Scientist: What is the target?

Colleague: A glutathione S-transferase from Rhodothalassium salexigens, or possibly one domain of it. The site combines a helical face, neighboring loops and the end of the chain. Every structure and outcome here is computed, with no binding measured.

Scientist: The target sequence is: MLVLFHNIISPSARAVRLFLAEKGVEADLREEPDWEGRIEFRRLSPEGEVPLLLVDGGHTIAGFLPICEYLEELHPEPPMLGRDLLARAEVRRLALWYGHRFWEEVGRYLITEKIIKRLYRRETPDTEAIRAGLQNLRTHLDYLDYLATRRHYLTGTYFTLADAIAAAQVSVLDYLGHVAWDDHPGAREWYMLVKSRKSMRHLLGERIAGIRPPKYYDQPDF

The starting design, a 66-residue minibinder, is: MKALTPEEFKEKRKESLKALRALTKSGAFPNARRMMRKGKASKEELDIFRGVVRTLRAFDIDLEEL

Predicted complex (target, then binder):
């Protein structure tokens, strides 16, 4: 039995959920508000962050990439981490790009300031952090558009972790209404196809209490 | 709105997949994709692309199956 600690605003946890769904693998989902720094959770994971995978025998695996590497070896079909040497490298490059660089430059600013502070901490947002996140988002959307315009999915023919983590990051920002789709037609075309996947269905149906998404959020034909 | 039985869903999925494969083989869907990526899709190309996307979602069909 697999247990995944997650929350609905965590892009890296969303990516693991997409990865599981693409493989048809079930996990018991346990909501963990990791922004609270709960001591019980930090005993399981010293960094205190979701996603965290709990496997049989009480072992834990932290971080979206180690979790997905483990899941790929446990359930190899369909392959989600690349099917040849160059694809395997590119999947991991883009997984780190969207899982770390996008997060550090965009996601953490906008999620902290517009979701966590607003709903869970009732704190005044840092407007300079928001401006930095929004400015960096434009550059990241330009790159996503560049890749999507030239590729079938982000690393080639097949849907991979690269698509899952990119879509996961974008999905939270699209929920907030911050993705300038009209300026990025390649990224839009790619995301329409991603939203049509069965694996995206549950994630697109979720709602953050107190924040409503744009009407088109869950519509793949937007 | 009438829900489909599992057997009706399976039958409609087969029909839809066949139709989507025909659009792929004819070049209509690949062309619509190309024009969408350029931001230059005609109304007809946009309708084709959106129709494909709606069908994929409705019947749990992945792009890879086309």

The first trial is E64D, in the binder's tail. What happens?

Colleague: It is predicted to bind far more weakly. E64 forms a salt bridge with target R197 and a hydrogen bond to the backbone of F159, whereas aspartate only grazes R197. The charge is unchanged, so the shorter reach is the likely problem.

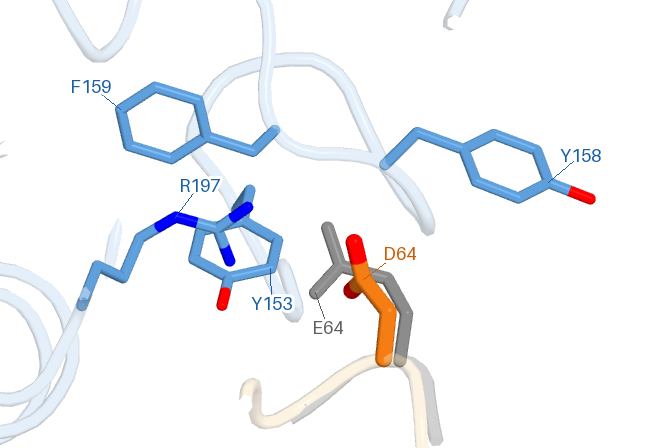
E64D near target F159 and R197, with the old side chain gray, the new one orange and target residues blue. Only one of the repeated predictions is pictured each time, with dashes for its possible hydrogen bonds; the text goes by what most predictions agree on, which may be fewer bonds.

Scientist: What about R33L, in the binder's second helix?

Colleague: Computed binding drops sharply. R33 hydrogen-bonds to both the side chain and backbone of target H152 and pairs with E189. Leucine's side chain can do none of that, and no reliable bound structure emerges.

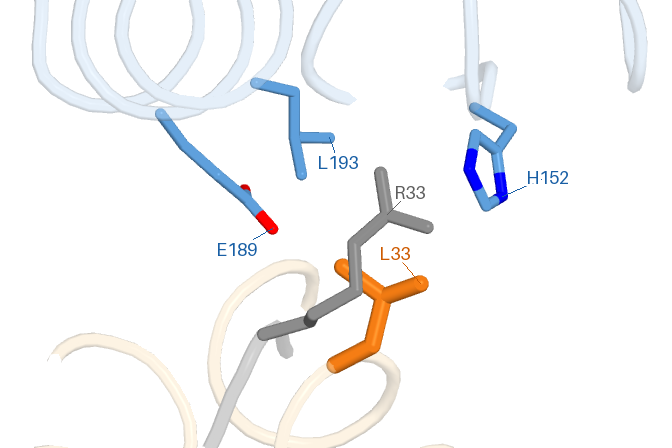
R33L with target H152, E189 and L193.

Scientist: And M36I, a turn further along?

Colleague: The calculation strongly disfavors it. M36 lies against target E189 and M192. The variant has no dependable placement, but rigid, branched isoleucine may be unable to follow that surface as flexible methionine does.

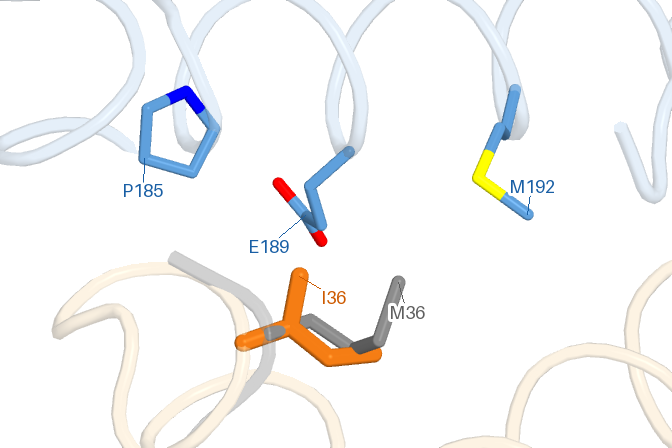
M36I, overlaid on the earlier pose, with target E189 and M192.

Scientist: How does R33I fare?

Colleague: It is a large predicted loss, again with an uncertain pose. Two differently shaped hydrophobic residues give the same result, which suggests that arginine's polar bonds to target H152 and E189 are what matter.

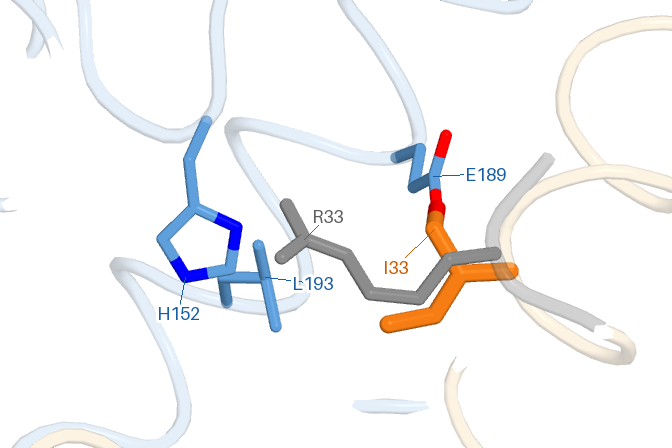
R33I with target H152, E189 and L193.

Scientist: What does V53L do, in the third helix?

Colleague: It is expected to be a much weaker binder. V53 nestles against target P220 and D221, while the leucine variant cannot be placed with confidence. There may be too little room for a larger side chain.

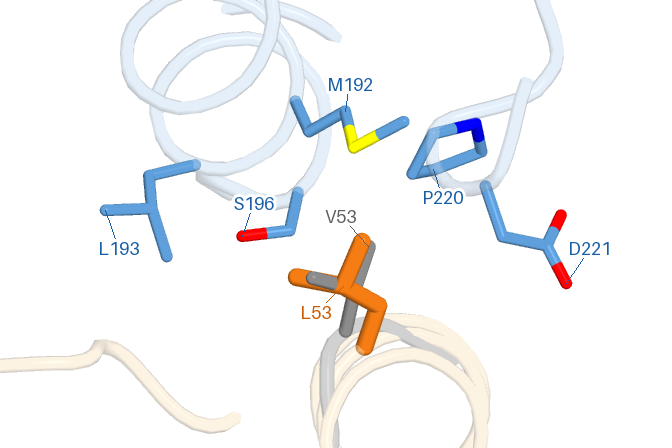
V53L with target M192, P220 and D221.

Scientist: And L56M, in the same helix?

Colleague: Computed binding goes up, and this becomes the working design. Leucine rests on target S196, whereas methionine lies against L193, plausibly a better partner for a nonpolar side chain.

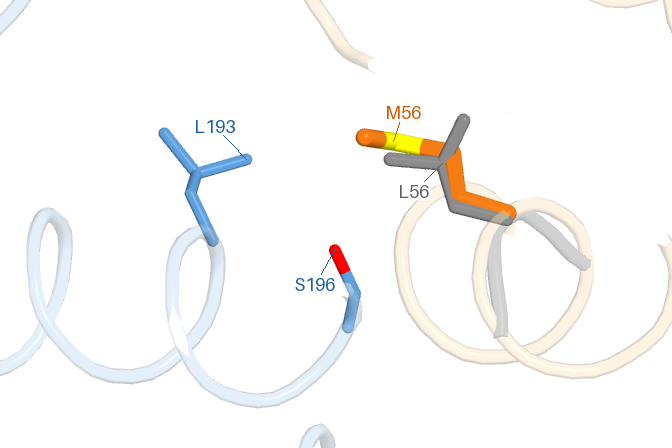
L56M with target L193 and S196.

Scientist: With M56 in place, what about V53K?

Colleague: That is predicted to bind far more weakly. Valine now touches target M192 and D221. Lysine could in principle pair with D221, yet no credible complex results. Like leucine, it may be too big here.

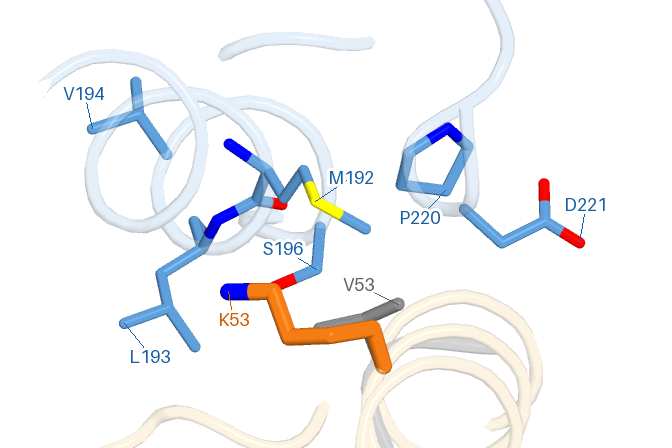
V53K, overlaid on the earlier pose, with target M192, P220 and D221.

Scientist: How do R33E, F49V and D60G fare together?

Colleague: The combination is strongly disfavored by the calculation and has no trustworthy pose. R33E puts an acid where arginine pairs with target E189. F49V removes the ring covering E189, M192 and L193. D60G, in the tail, gives up a salt bridge to R201 and contact with K198. Any of them could contribute.

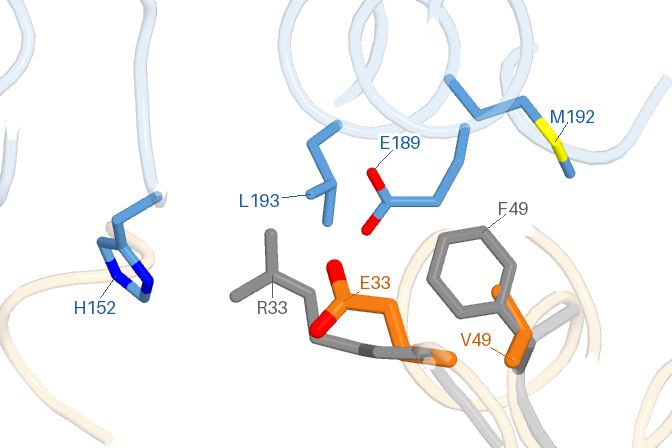
F49V and R33E, overlaid on the earlier pose, with target H152, E189, M192 and L193.

Scientist: And M36Y with M56P and E64R?

Colleague: Computed binding falls steeply, and the binder's position is uncertain. Tyrosine adds bulk where M36 meets target E189 and M192. Proline may break the helix where M56 meets L193, and arginine reverses the charge facing R197. Their effects cannot be separated.

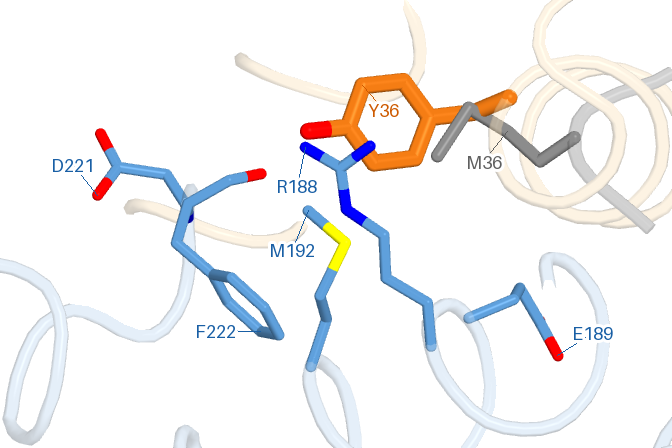
M36Y, overlaid on the earlier pose, with target R188, E189 and M192.

Scientist: What about K2E, A19E and R57S together?

Colleague: They give a predicted gain, and all three enter the working design. Binder positions 2 and 19, in the opening loop and first helix, have no lasting target contact before or after. At 57, in the third helix, serine keeps the contact with target S196 and the backbone hydrogen bond to R201. It loses arginine's contacts with P220 and D218, and binder R54 stops packing against D221. However, a positive charge beside R201 also disappears. That relief may help, as might the more negative overall charge, but no single mutation can take the credit.

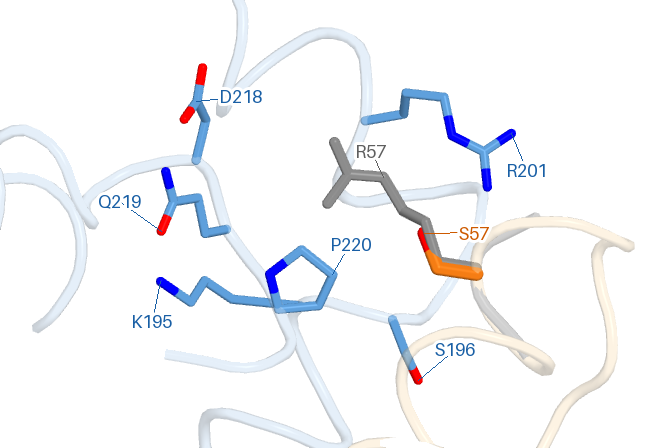
R57S with target S196, R201, D218 and P220.

Scientist: And K25E, in the first helix?

Colleague: Predicted binding is about the same, so the working design keeps lysine. Neither residue engages the target steadily, which probably explains why the charge reversal matters so little.

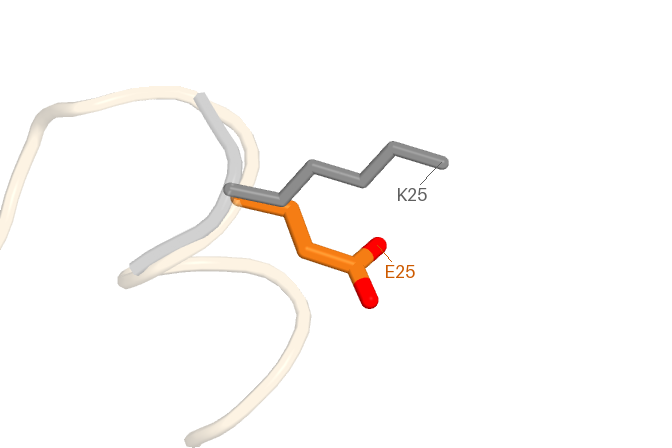
K25E, with no target residue near enough to be drawn.

Scientist: What does R50N do, in the third helix?

Colleague: It is expected to be a far weaker binder. Although R50 sits near the positive target R188, it packs against D221 and hydrogen-bonds to the backbones of D221 and F222. Asparagine makes no lasting contact, and binder V53 also loses M192 and P220. Arginine seems to secure the end of the target's chain.

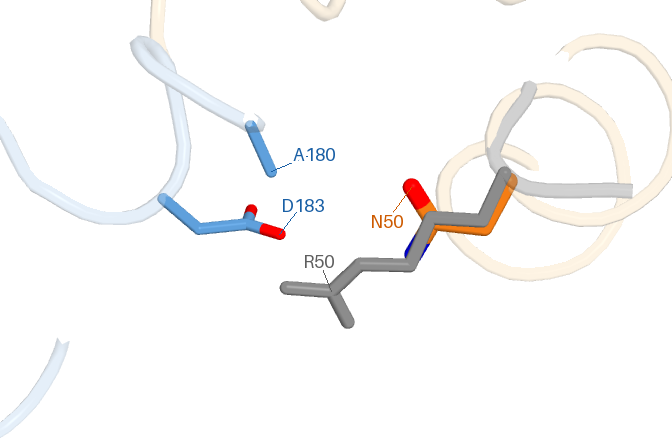
R50N, with the old binder overlaid on the new pose, near target A180 and D183.

Scientist: And R50I?

Colleague: That is a large predicted loss too, with no reliable pose. Isoleucine's side chain cannot replace the hydrogen bonds to target D221 and F222.

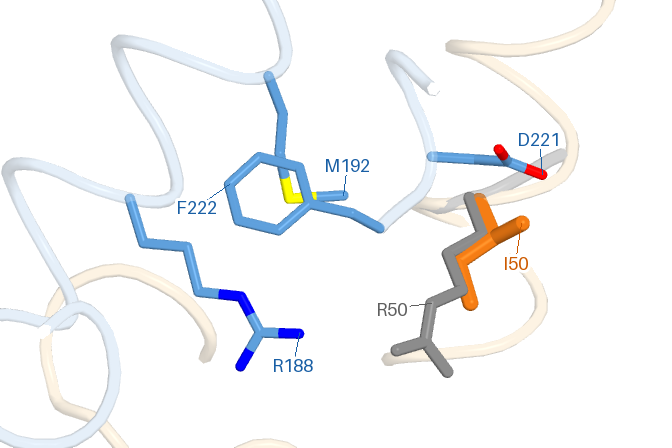
R50I, overlaid on the earlier pose, with target R188, D221 and F222.

Scientist: What if M56L restores the original leucine?

Colleague: Computed binding hardly changes, and methionine stays. Leucine only brushes target L193 and S196, while binder R54 regains its packing against D221. Methionine's earlier advantage therefore seems to depend on the surrounding sequence.

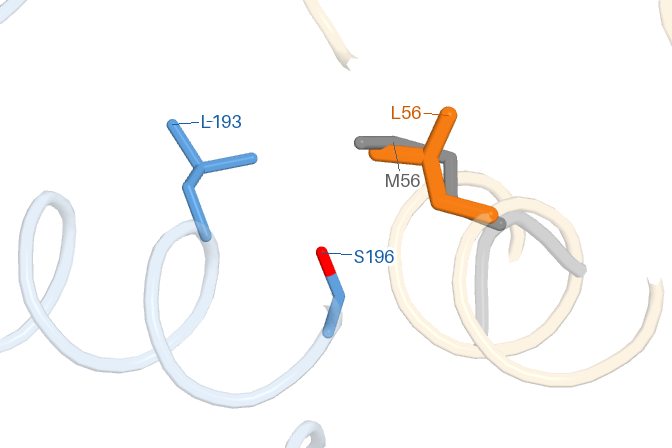
M56L with target L193 and S196.

Scientist: How does R50S fare?

Colleague: It is predicted to bind more weakly, though the drop is smaller than with asparagine or isoleucine. Serine just skims target D221. Binder V53 loses M192, M56 shifts from L193 to S196, and R54 packs against D221. All three replacements lack arginine's reach, which probably outweighs any relief of repulsion from R188.

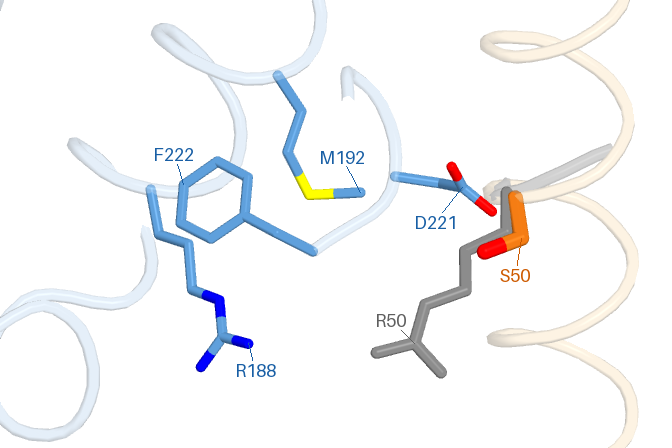
R50S with target R188, D221 and F222.

Scientist: And D62A, in the tail?

Colleague: The calculation favors it, and it joins the working design. D62 packs against target R197 and forms a salt bridge with it, while alanine makes only glancing contact. The contacts do not explain the gain, but they show that a salt bridge in a model need not be worth keeping.

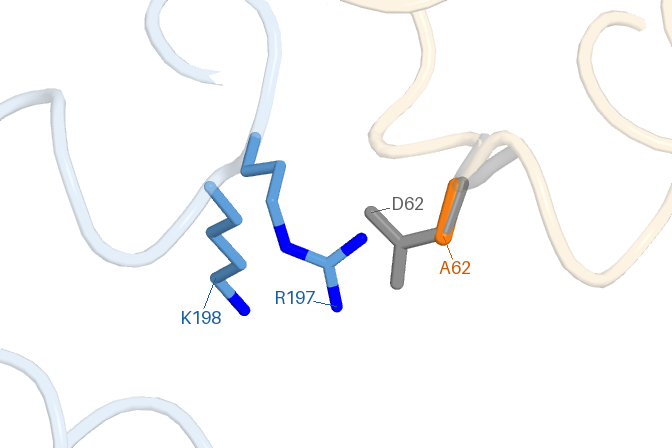
D62A with target R197 and K198.

Scientist: What about L63M, next door?

Colleague: Computed binding goes down sharply. L63 sits against target H152 and Y153, whereas methionine finds no steady contact, and binder R37 loses its hold on T149. Leucine's compact, branched shape may anchor the tail against those rings.

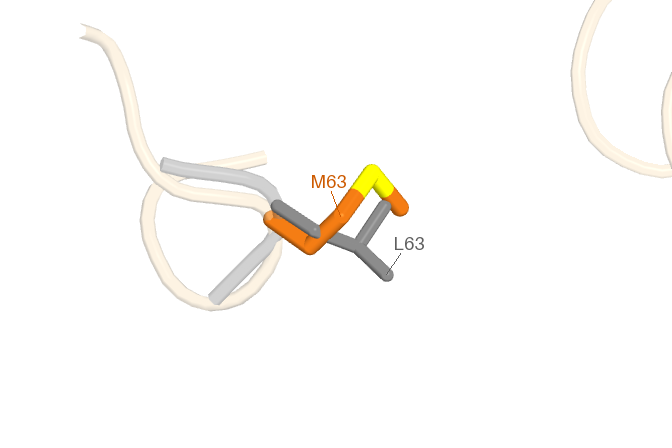
L63M, with the old binder overlaid on the new pose and no target residue near enough to be drawn.

Scientist: And R37H, in the second helix?

Colleague: It is expected to be a much weaker binder. R37 hydrogen-bonds to the backbones of target T149 and R151 and forms a salt bridge with E189. Histidine still packs against T149 and E189, but hydrogen-bonds to E189 and the A148 backbone instead. Binder M36 loses M192, while R54 gains packing against D221. A shorter, mostly neutral side chain seems a poor substitute for the charged one.

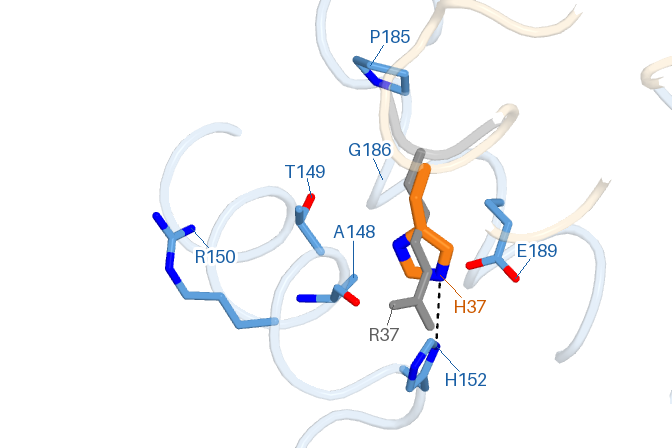
R37H with target A148, T149 and E189.

Scientist: Which design is best overall?

Colleague: The one carrying K2E, A19E, L56M, R57S and D62A. It is predicted to bind far more tightly than the start, with a confidently modelled interface. Its sequence is: MEALTPEEFKEKRKESLKELRALTKSGAFPNARRMMRKGKASKEELDIFRGVVRTMSAFDIALEEL

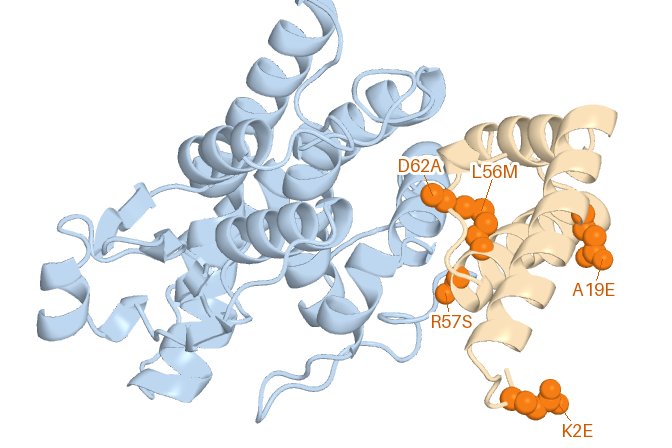
The final complex, with the target pale blue, the binder pale orange and side chains that differ from the start as orange spheres.

Scientist: So what does this target want from a binder?

Colleague: The predictions favor long, positive side chains at three binder positions: R33 and R37 around target E189 and the loop holding H152, and R50 reaching the backbones of D221 and F222.

They also favor closely fitted nonpolar residues: flexible M36 against target M192, small V53 by P220, and L63 against H152 and Y153. Binder F49 covers M192 and L193, though it is only tested alongside other mutations. Position 56 accepts methionine or leucine.

Toward the target's basic patch, they favor glutamate at binder 64 to reach R197, but alanine over aspartate at 62. The best design also pairs D60 with target R201 and has serine at 57, neither tested alone.

The predictions argue against replacing those three arginines, enlarging V53 or shortening E64. Even conservative swaps such as M36I and L63M bring large predicted losses, so shape appears to matter here as well as chemical class.